Side-chain substitutions in a nanobody against a bacterial RelE/StbE toxin

The site considered here on the RelE/StbE replicon stabilization toxin posed a mixed chemical problem. Aliphatic and aromatic side chains from strand and helix lay among basic and acidic ones, so a binder had to cover a nonpolar surface while accommodating charges of both signs. All structures and outcomes below were computed, and none was measured in an assay.

Target sequence: MSYELAFLDEALKEWRKLDSTMRDQFKAKLAERLENPNIPSARLHGAKERYKIKLRSAGYRLVYEVRDLELLVLVVAVGKRERNEIYKTAARRKAD

Starting nanobody (VHH) sequence: EVQLVESGGGLVQAGGSLRLSCVASGIGFVPYRMAWYRQPPGNERDWVATIINRITNYADSVKGRFTVSRDNAKNTLYLQMNSLEPEDTATYYCWDELDQIWGQGTLVTVSS

Residues are numbered sequentially along each chain, without an antibody numbering scheme. In the starting model, binder Y32 in CDR1 lay against the target's strand residues L5, A6 and F7 and its helical L12. Binder N53 in CDR2 met target E4 and L5. In CDR3, binder L98 touched target F7 and W15, E97 and D99 formed salt bridges with target R16 and K27 respectively, and Q100 rested against target R23. Each design was made from the current lead, initially this starting sequence, and compared with it.

Design 1. Once L was changed to R at position 98 in CDR3, the binder was predicted to grip the target more loosely than the current lead did. The leucine had lain against target F7 and W15, with its backbone hydrogen-bonded to W15, whereas the variant could not be placed reliably. A charged group was probably ill suited to this aromatic surface, particularly with target R23 and K27 nearby. L98 was retained.

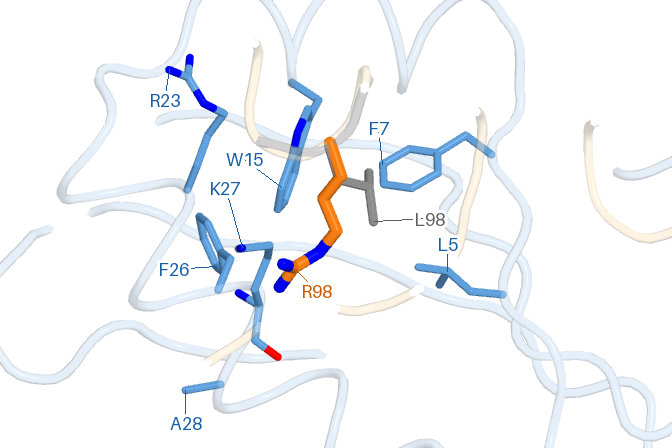
L to R at position 98, overlaid on the earlier pose near target F7, W15, R23 and K27, with the old side chain gray, the new one orange and target residues blue. The close-ups each come from a single predicted structure, whose polar contacts are dashed; the text follows the consensus of the predictions, so the two can differ.

Design 2. Modeling suggested that, upon substitution of Y to T at position 32 and N to D at position 53, the binder lost affinity. No dependable complex emerged. Threonine would cover less of target L5, A6, F7 and L12 than the tyrosine ring had, and aspartate would bring a negative charge toward target E4. Either could have contributed, and neither was kept.

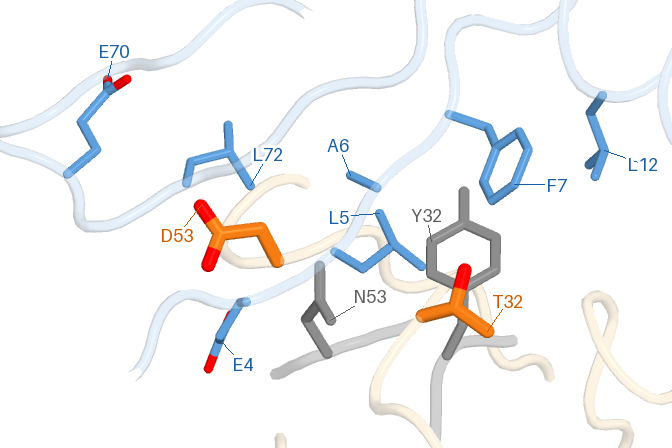
Y to T at position 32 and N to D at position 53, with target E4, L5, A6, F7 and L12.

Design 3. With R to P at position 33 and N to G at position 53, affinity was estimated to be close to that of the current lead. Proline removed a positive charge from the vicinity of target R16 and touched F7, while binder I52 gained contact with target A6. However, binder Y32 lost its contacts with A6 and F7, and glycine gave up the hydrogen bond to the target L5 backbone. Gains and losses may have cancelled, and the lead was unchanged.

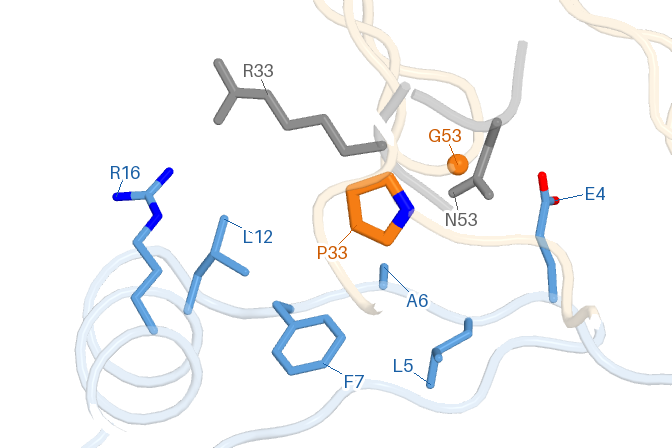
R to P at position 33 and N to G at position 53, with target E4, A6, F7 and R16.

Design 4. This mutant carried V to E at position 30, Y to V at 32, L to W at 98 and Q to D at 100; predicted binding was diminished. Its placement on the target was uncertain. The substitutions put a charge near target L5, A31 and L34, removed the ring beside F7, added bulk beside W15 and altered the residue facing R23. Their effects could not be separated, and all were discarded.

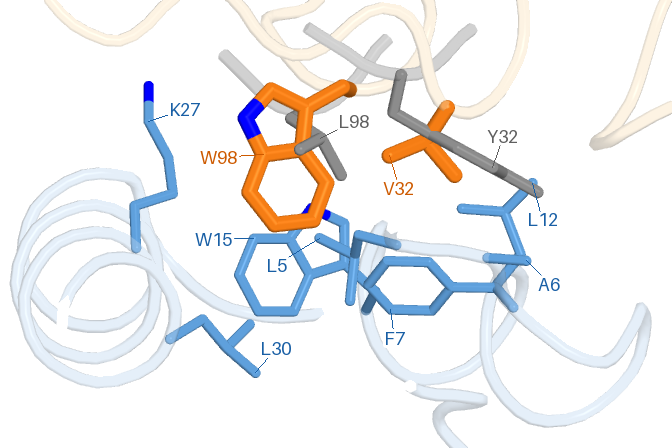
L to W at position 98 and Y to V at position 32, with target L5, F7, L12 and W15.

Design 5. For Y to F at position 32, the modeled result was a gain in binding over the current lead. Phenylalanine kept the contacts with target L5, A6, F7 and L12, and binder L98 now reached L5 as well. Tyrosine's hydrogen bond to the target F7 backbone disappeared, as did that from binder N53 to L5. The patch apparently favored a purely nonpolar ring enough to outweigh those losses. This design became the lead.

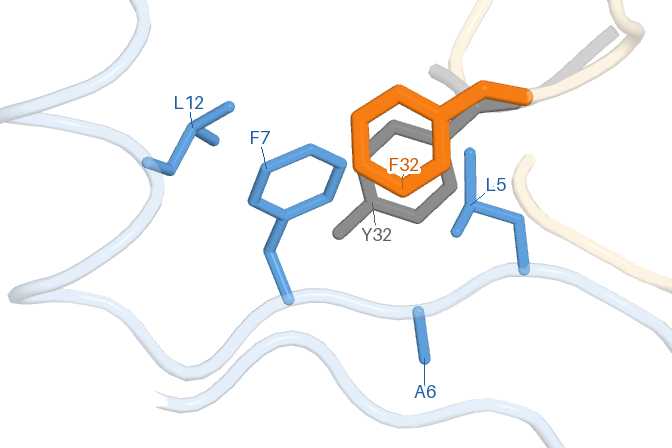
Y to F at position 32, with target L5, A6, F7 and L12.

Design 6. Computed binding for G to D at position 28 together with R to Q at position 33, both in CDR1, was much tighter. D28 formed a salt bridge and a backbone hydrogen bond with target K27, which the glycine had only grazed in the current lead, and binder V30 also settled against K27. Q33 made little contact but removed the positive charge near target R16. Both changes suited these basic residues in principle, although this design alone could not apportion the credit. Both were carried forward.

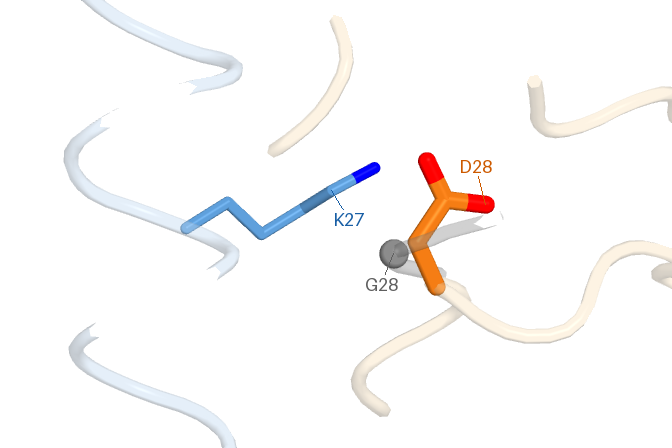
G to D at position 28, with target K27.

Design 7. Once N was changed to D at position 53 in CDR2, the binder was expected to hold the target less firmly than the current lead did. The asparagine had only brushed target E4, L5, A6 and L72. Aspartate, nearly the same shape, placed a carboxylate close to that of E4, making repulsion the likely cause. N53 stayed in the lead.

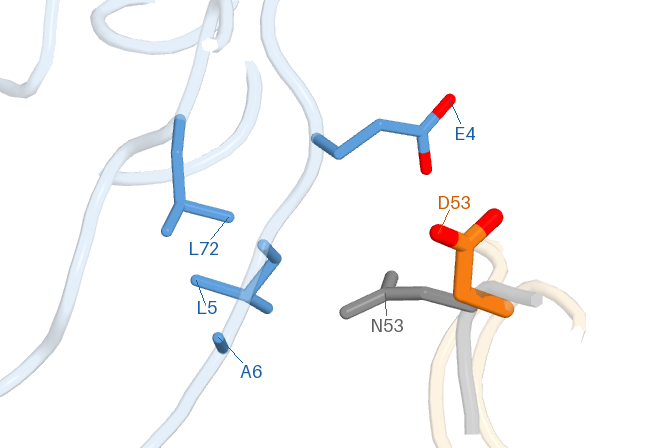
N to D at position 53, with target E4, L5, A6 and L72.

Design 8. Modeling suggested that, upon substitution of R to L at position 54 and I to R at position 55, the binder retained about the same affinity. Neither CDR2 position touched the target consistently before or after, which plausibly explained why moving the charge mattered little. The pair was not adopted.

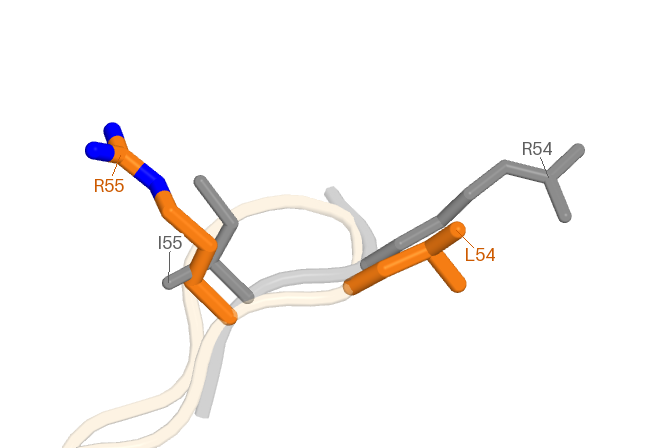
R to L at position 54 and I to R at position 55, with no target residue near enough to be drawn.

Design 9. With D to S at position 28, P to L at 31, F to K at 32 and N to F at 53, affinity was estimated to be far below that of the current lead. The model found no convincing arrangement of the two chains. Lysine in place of the ring on target L5, A6, F7 and L12 was a plausible cause, but the variant also lacked the acid facing K27 and had larger residues at 31 and 53. The lead stood.

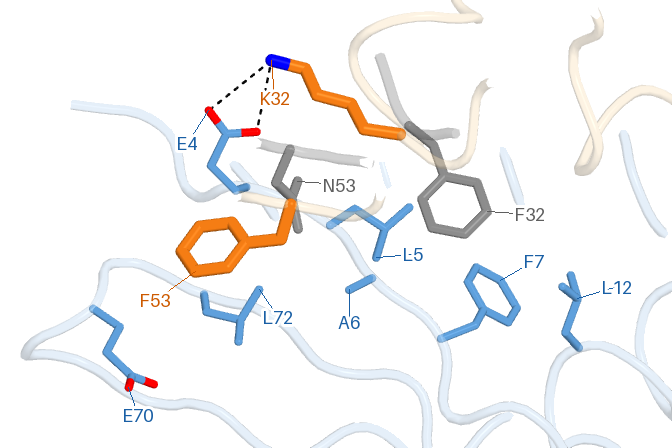
F to K at position 32 and N to F at position 53, with target E4, L5, A6, F7 and L12.

Design 10. This mutant carried V to A at position 30, N to Y at 53, E to P at 97 and Q to Y at 100; predicted binding was greatly diminished. No trustworthy complex was obtained. Proline could not reproduce the salt bridge from E97 to target R16, alanine offered less surface to K27 and A31, and the tyrosines added bulk near E4 and R23. No single substitution could be blamed, and none was kept.

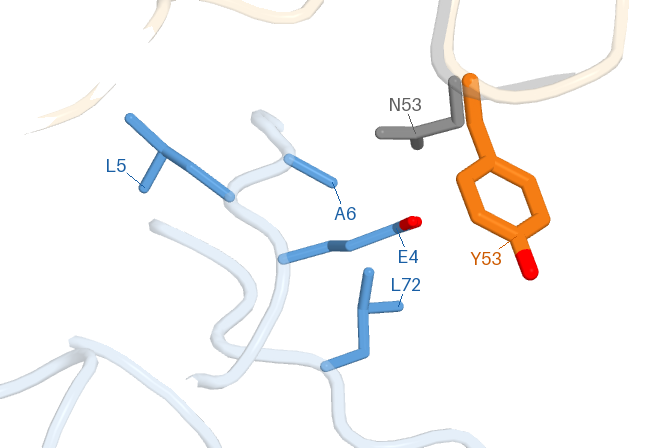
N to Y at position 53, overlaid on the earlier pose near target E4, L5, A6 and L72.

Design 11. For V to A at position 30, P to V at 31, F to L at 32 and E to R at 97, the modeled result was a large loss of binding relative to the current lead. The binder sat differently, with A30 and L32 making no lasting contact and V31 touching target L5 and K27. R97 paired with target D9 but brought a positive charge toward R16, the former partner of E97. Binder D99 gained a salt bridge to target R23 and lost its packing against K27. The new ion pairs apparently did not compensate for the lost anchoring, and the design was set aside.

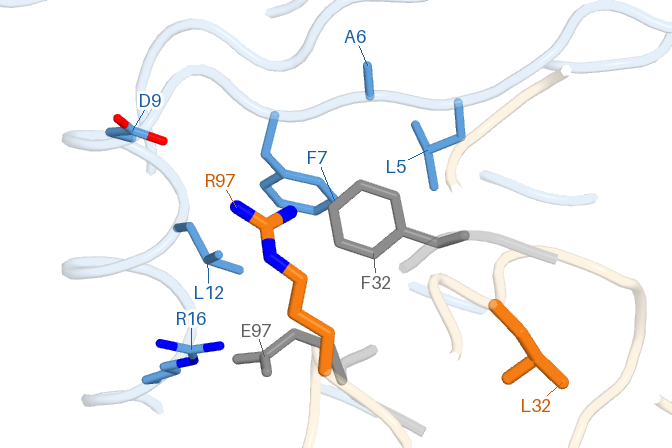
E to R at position 97 and F to L at position 32, with target L5, F7, D9, L12 and R16.

Design 12. Computed binding for Q to T at position 100 in CDR3 was much weaker. Threonine remained against target R23, as glutamine had been, and even added a hydrogen bond to it. The contacts therefore did not explain the loss. Q100 was retained.

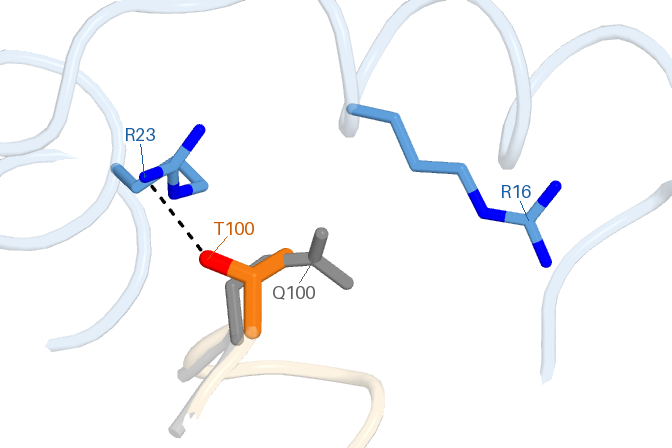
Q to T at position 100, with target R16 and R23.

Design 13. Once F was changed to Y at position 32, N to A at 53, E to N at 97 and L to F at 98, the binder was predicted to grip the target far more loosely than the current lead did. Its position on the target was unresolved. The variant restored the tyrosine disfavored in design 5, removed the charge paired with target R16, and put a rigid ring where leucine had fitted among L5, F7, W15 and K27. These effects may have compounded, and the lead was unchanged.

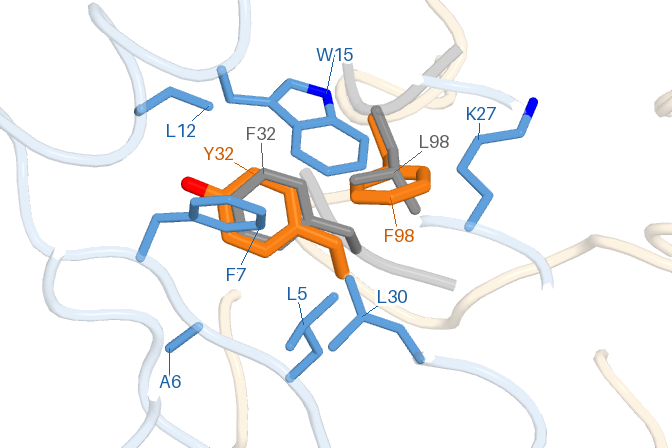
L to F at position 98 and F to Y at position 32, with target L5, F7, L12, W15 and K27.

Design 14. Modeling suggested that, upon substitution of F to I at position 32, the binder lost much of its affinity. Phenylalanine had spanned target L5, A6, F7 and L12, whereas the isoleucine variant had no well-defined binding mode. Hydrophobicity alone thus seemed insufficient, and the reach and flat face of a ring probably mattered. F32 was retained.

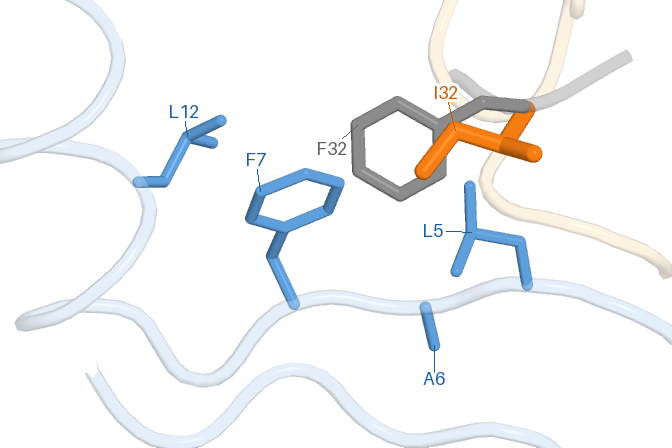
F to I at position 32, with target L5, A6, F7 and L12.

Design 15. With L to M at position 98, affinity was estimated to be lower than that of the current lead. Methionine touched the same target residues, L5, F7, W15 and K27, and kept the backbone hydrogen bond to W15. The contacts gave no reason for the difference, although branched leucine may have fitted more snugly than the flexible methionine. L98 was retained.

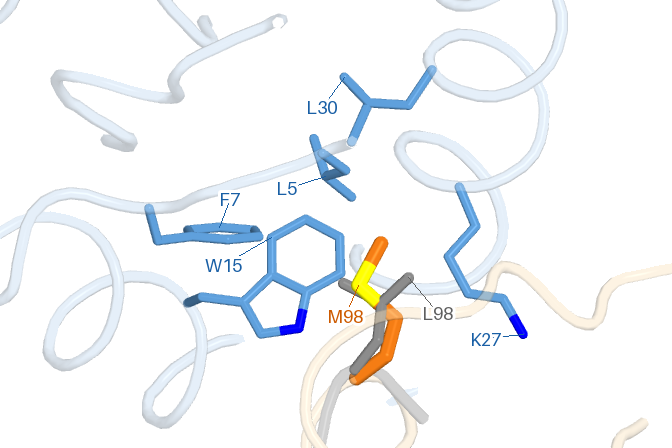
L to M at position 98, with target L5, F7, W15 and K27.

Design 16. This mutant carried D to G at position 28; predicted binding was essentially preserved. The salt bridge and packing with target K27 vanished, while the backbone hydrogen bond remained. The aspartate side chain thus appeared dispensable, pointing to R to Q at position 33 as the main source of the gain in design 6. Relief of repulsion with target R16 was a plausible reason; proline had removed the same charge in design 3 without benefit, but contacts of the neighboring ring had been lost there. The lead kept D28.

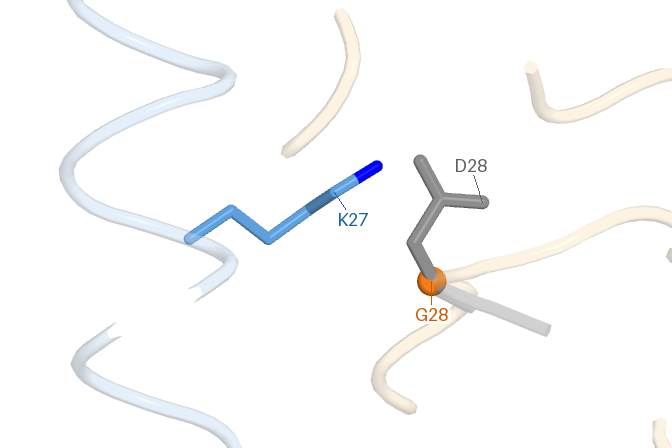
D to G at position 28, with target K27.

Design 17. For V to I at position 30, I to K at 52, N to G at 53 and R to L at 54, the modeled result was a gain in binding over the current lead. Valine had rested against target K27 and A31, and the longer isoleucine also engaged L5, L30 and L34. Binder Q100 gained contact with target R16. In CDR2, K52 and G53 only skimmed target F7 and E4, and L54 stayed clear. Fuller nonpolar packing by I30 was the likeliest explanation, although it was not tested alone. All four substitutions were carried forward.

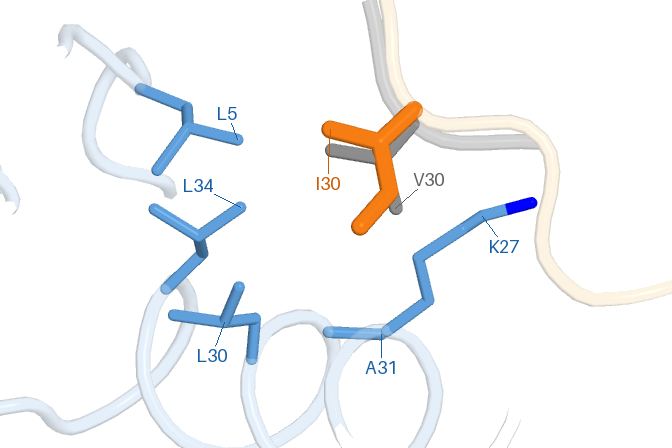
V to I at position 30, with target L5, K27, L30, A31 and L34.

Design 18. Computed binding for I to L at position 30, E to D at 97, L to I at 98 and D to S at 99 was much weaker. The binder moved to a different position, with L30 only grazing target L12 and I98 leaving the F7 and W15 surface for D9 and K13. The shorter D97 no longer paired with target R16, S99 lacked the salt bridge to K27, and binder F32 lost contact with L12. Mostly conservative changes had together displaced the interface, and none was kept.

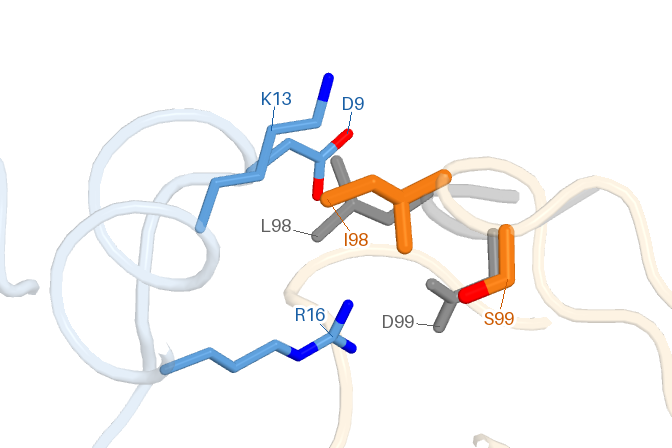
L to I at position 98 and D to S at position 99, with the old binder overlaid on the new pose near target D9, K13 and R16.

Design 17 was the best overall, with a confidently modeled interface and predicted binding far stronger than at the start. It differed from the starting nanobody by D28, I30, F32, Q33, K52, G53 and L54.

Final sequence: EVQLVESGGGLVQAGGSLRLSCVASGIDFIPFQMAWYRQPPGNERDWVATIKGLITNYADSVKGRFTVSRDNAKNTLYLQMNSLEPEDTATYYCWDELDQIWGQGTLVTVSS

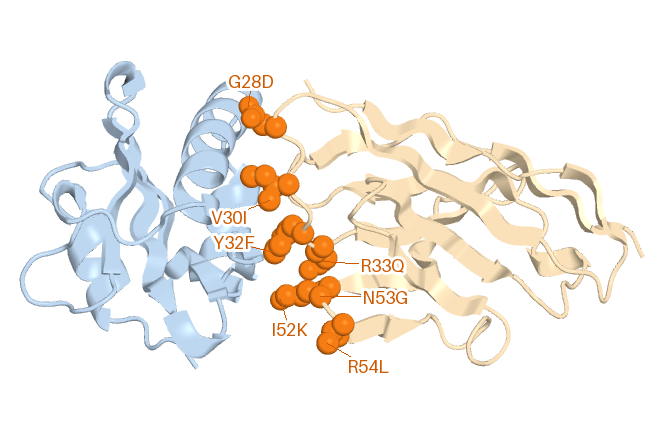
The whole final complex, with the target pale blue, the binder pale orange and side chains that differ from the start as orange spheres.

Taken together, the predictions favored a closely fitted nonpolar core. Binder position 32 did best with phenylalanine against target L5, A6, F7 and L12, and position 98 with leucine against L5, F7, W15 and K27. Isoleucine at 30 extended the core to target L30, A31 and L34, though its benefit was inferred from a combined design. Around the core, the favored designs kept E97 and D99 paired with target R16 and K27, glutamine at 100 against R16 and R23, and neutral glutamine at 33. Position 28 accepted aspartate or glycine, both hydrogen-bonding to K27 through the backbone, and CDR2 contributed little direct contact. The predictions argued against losing the ring at 32, arginine or methionine at 98, threonine at 100, a positive charge facing target R16, and an acid at 53 beside target E4.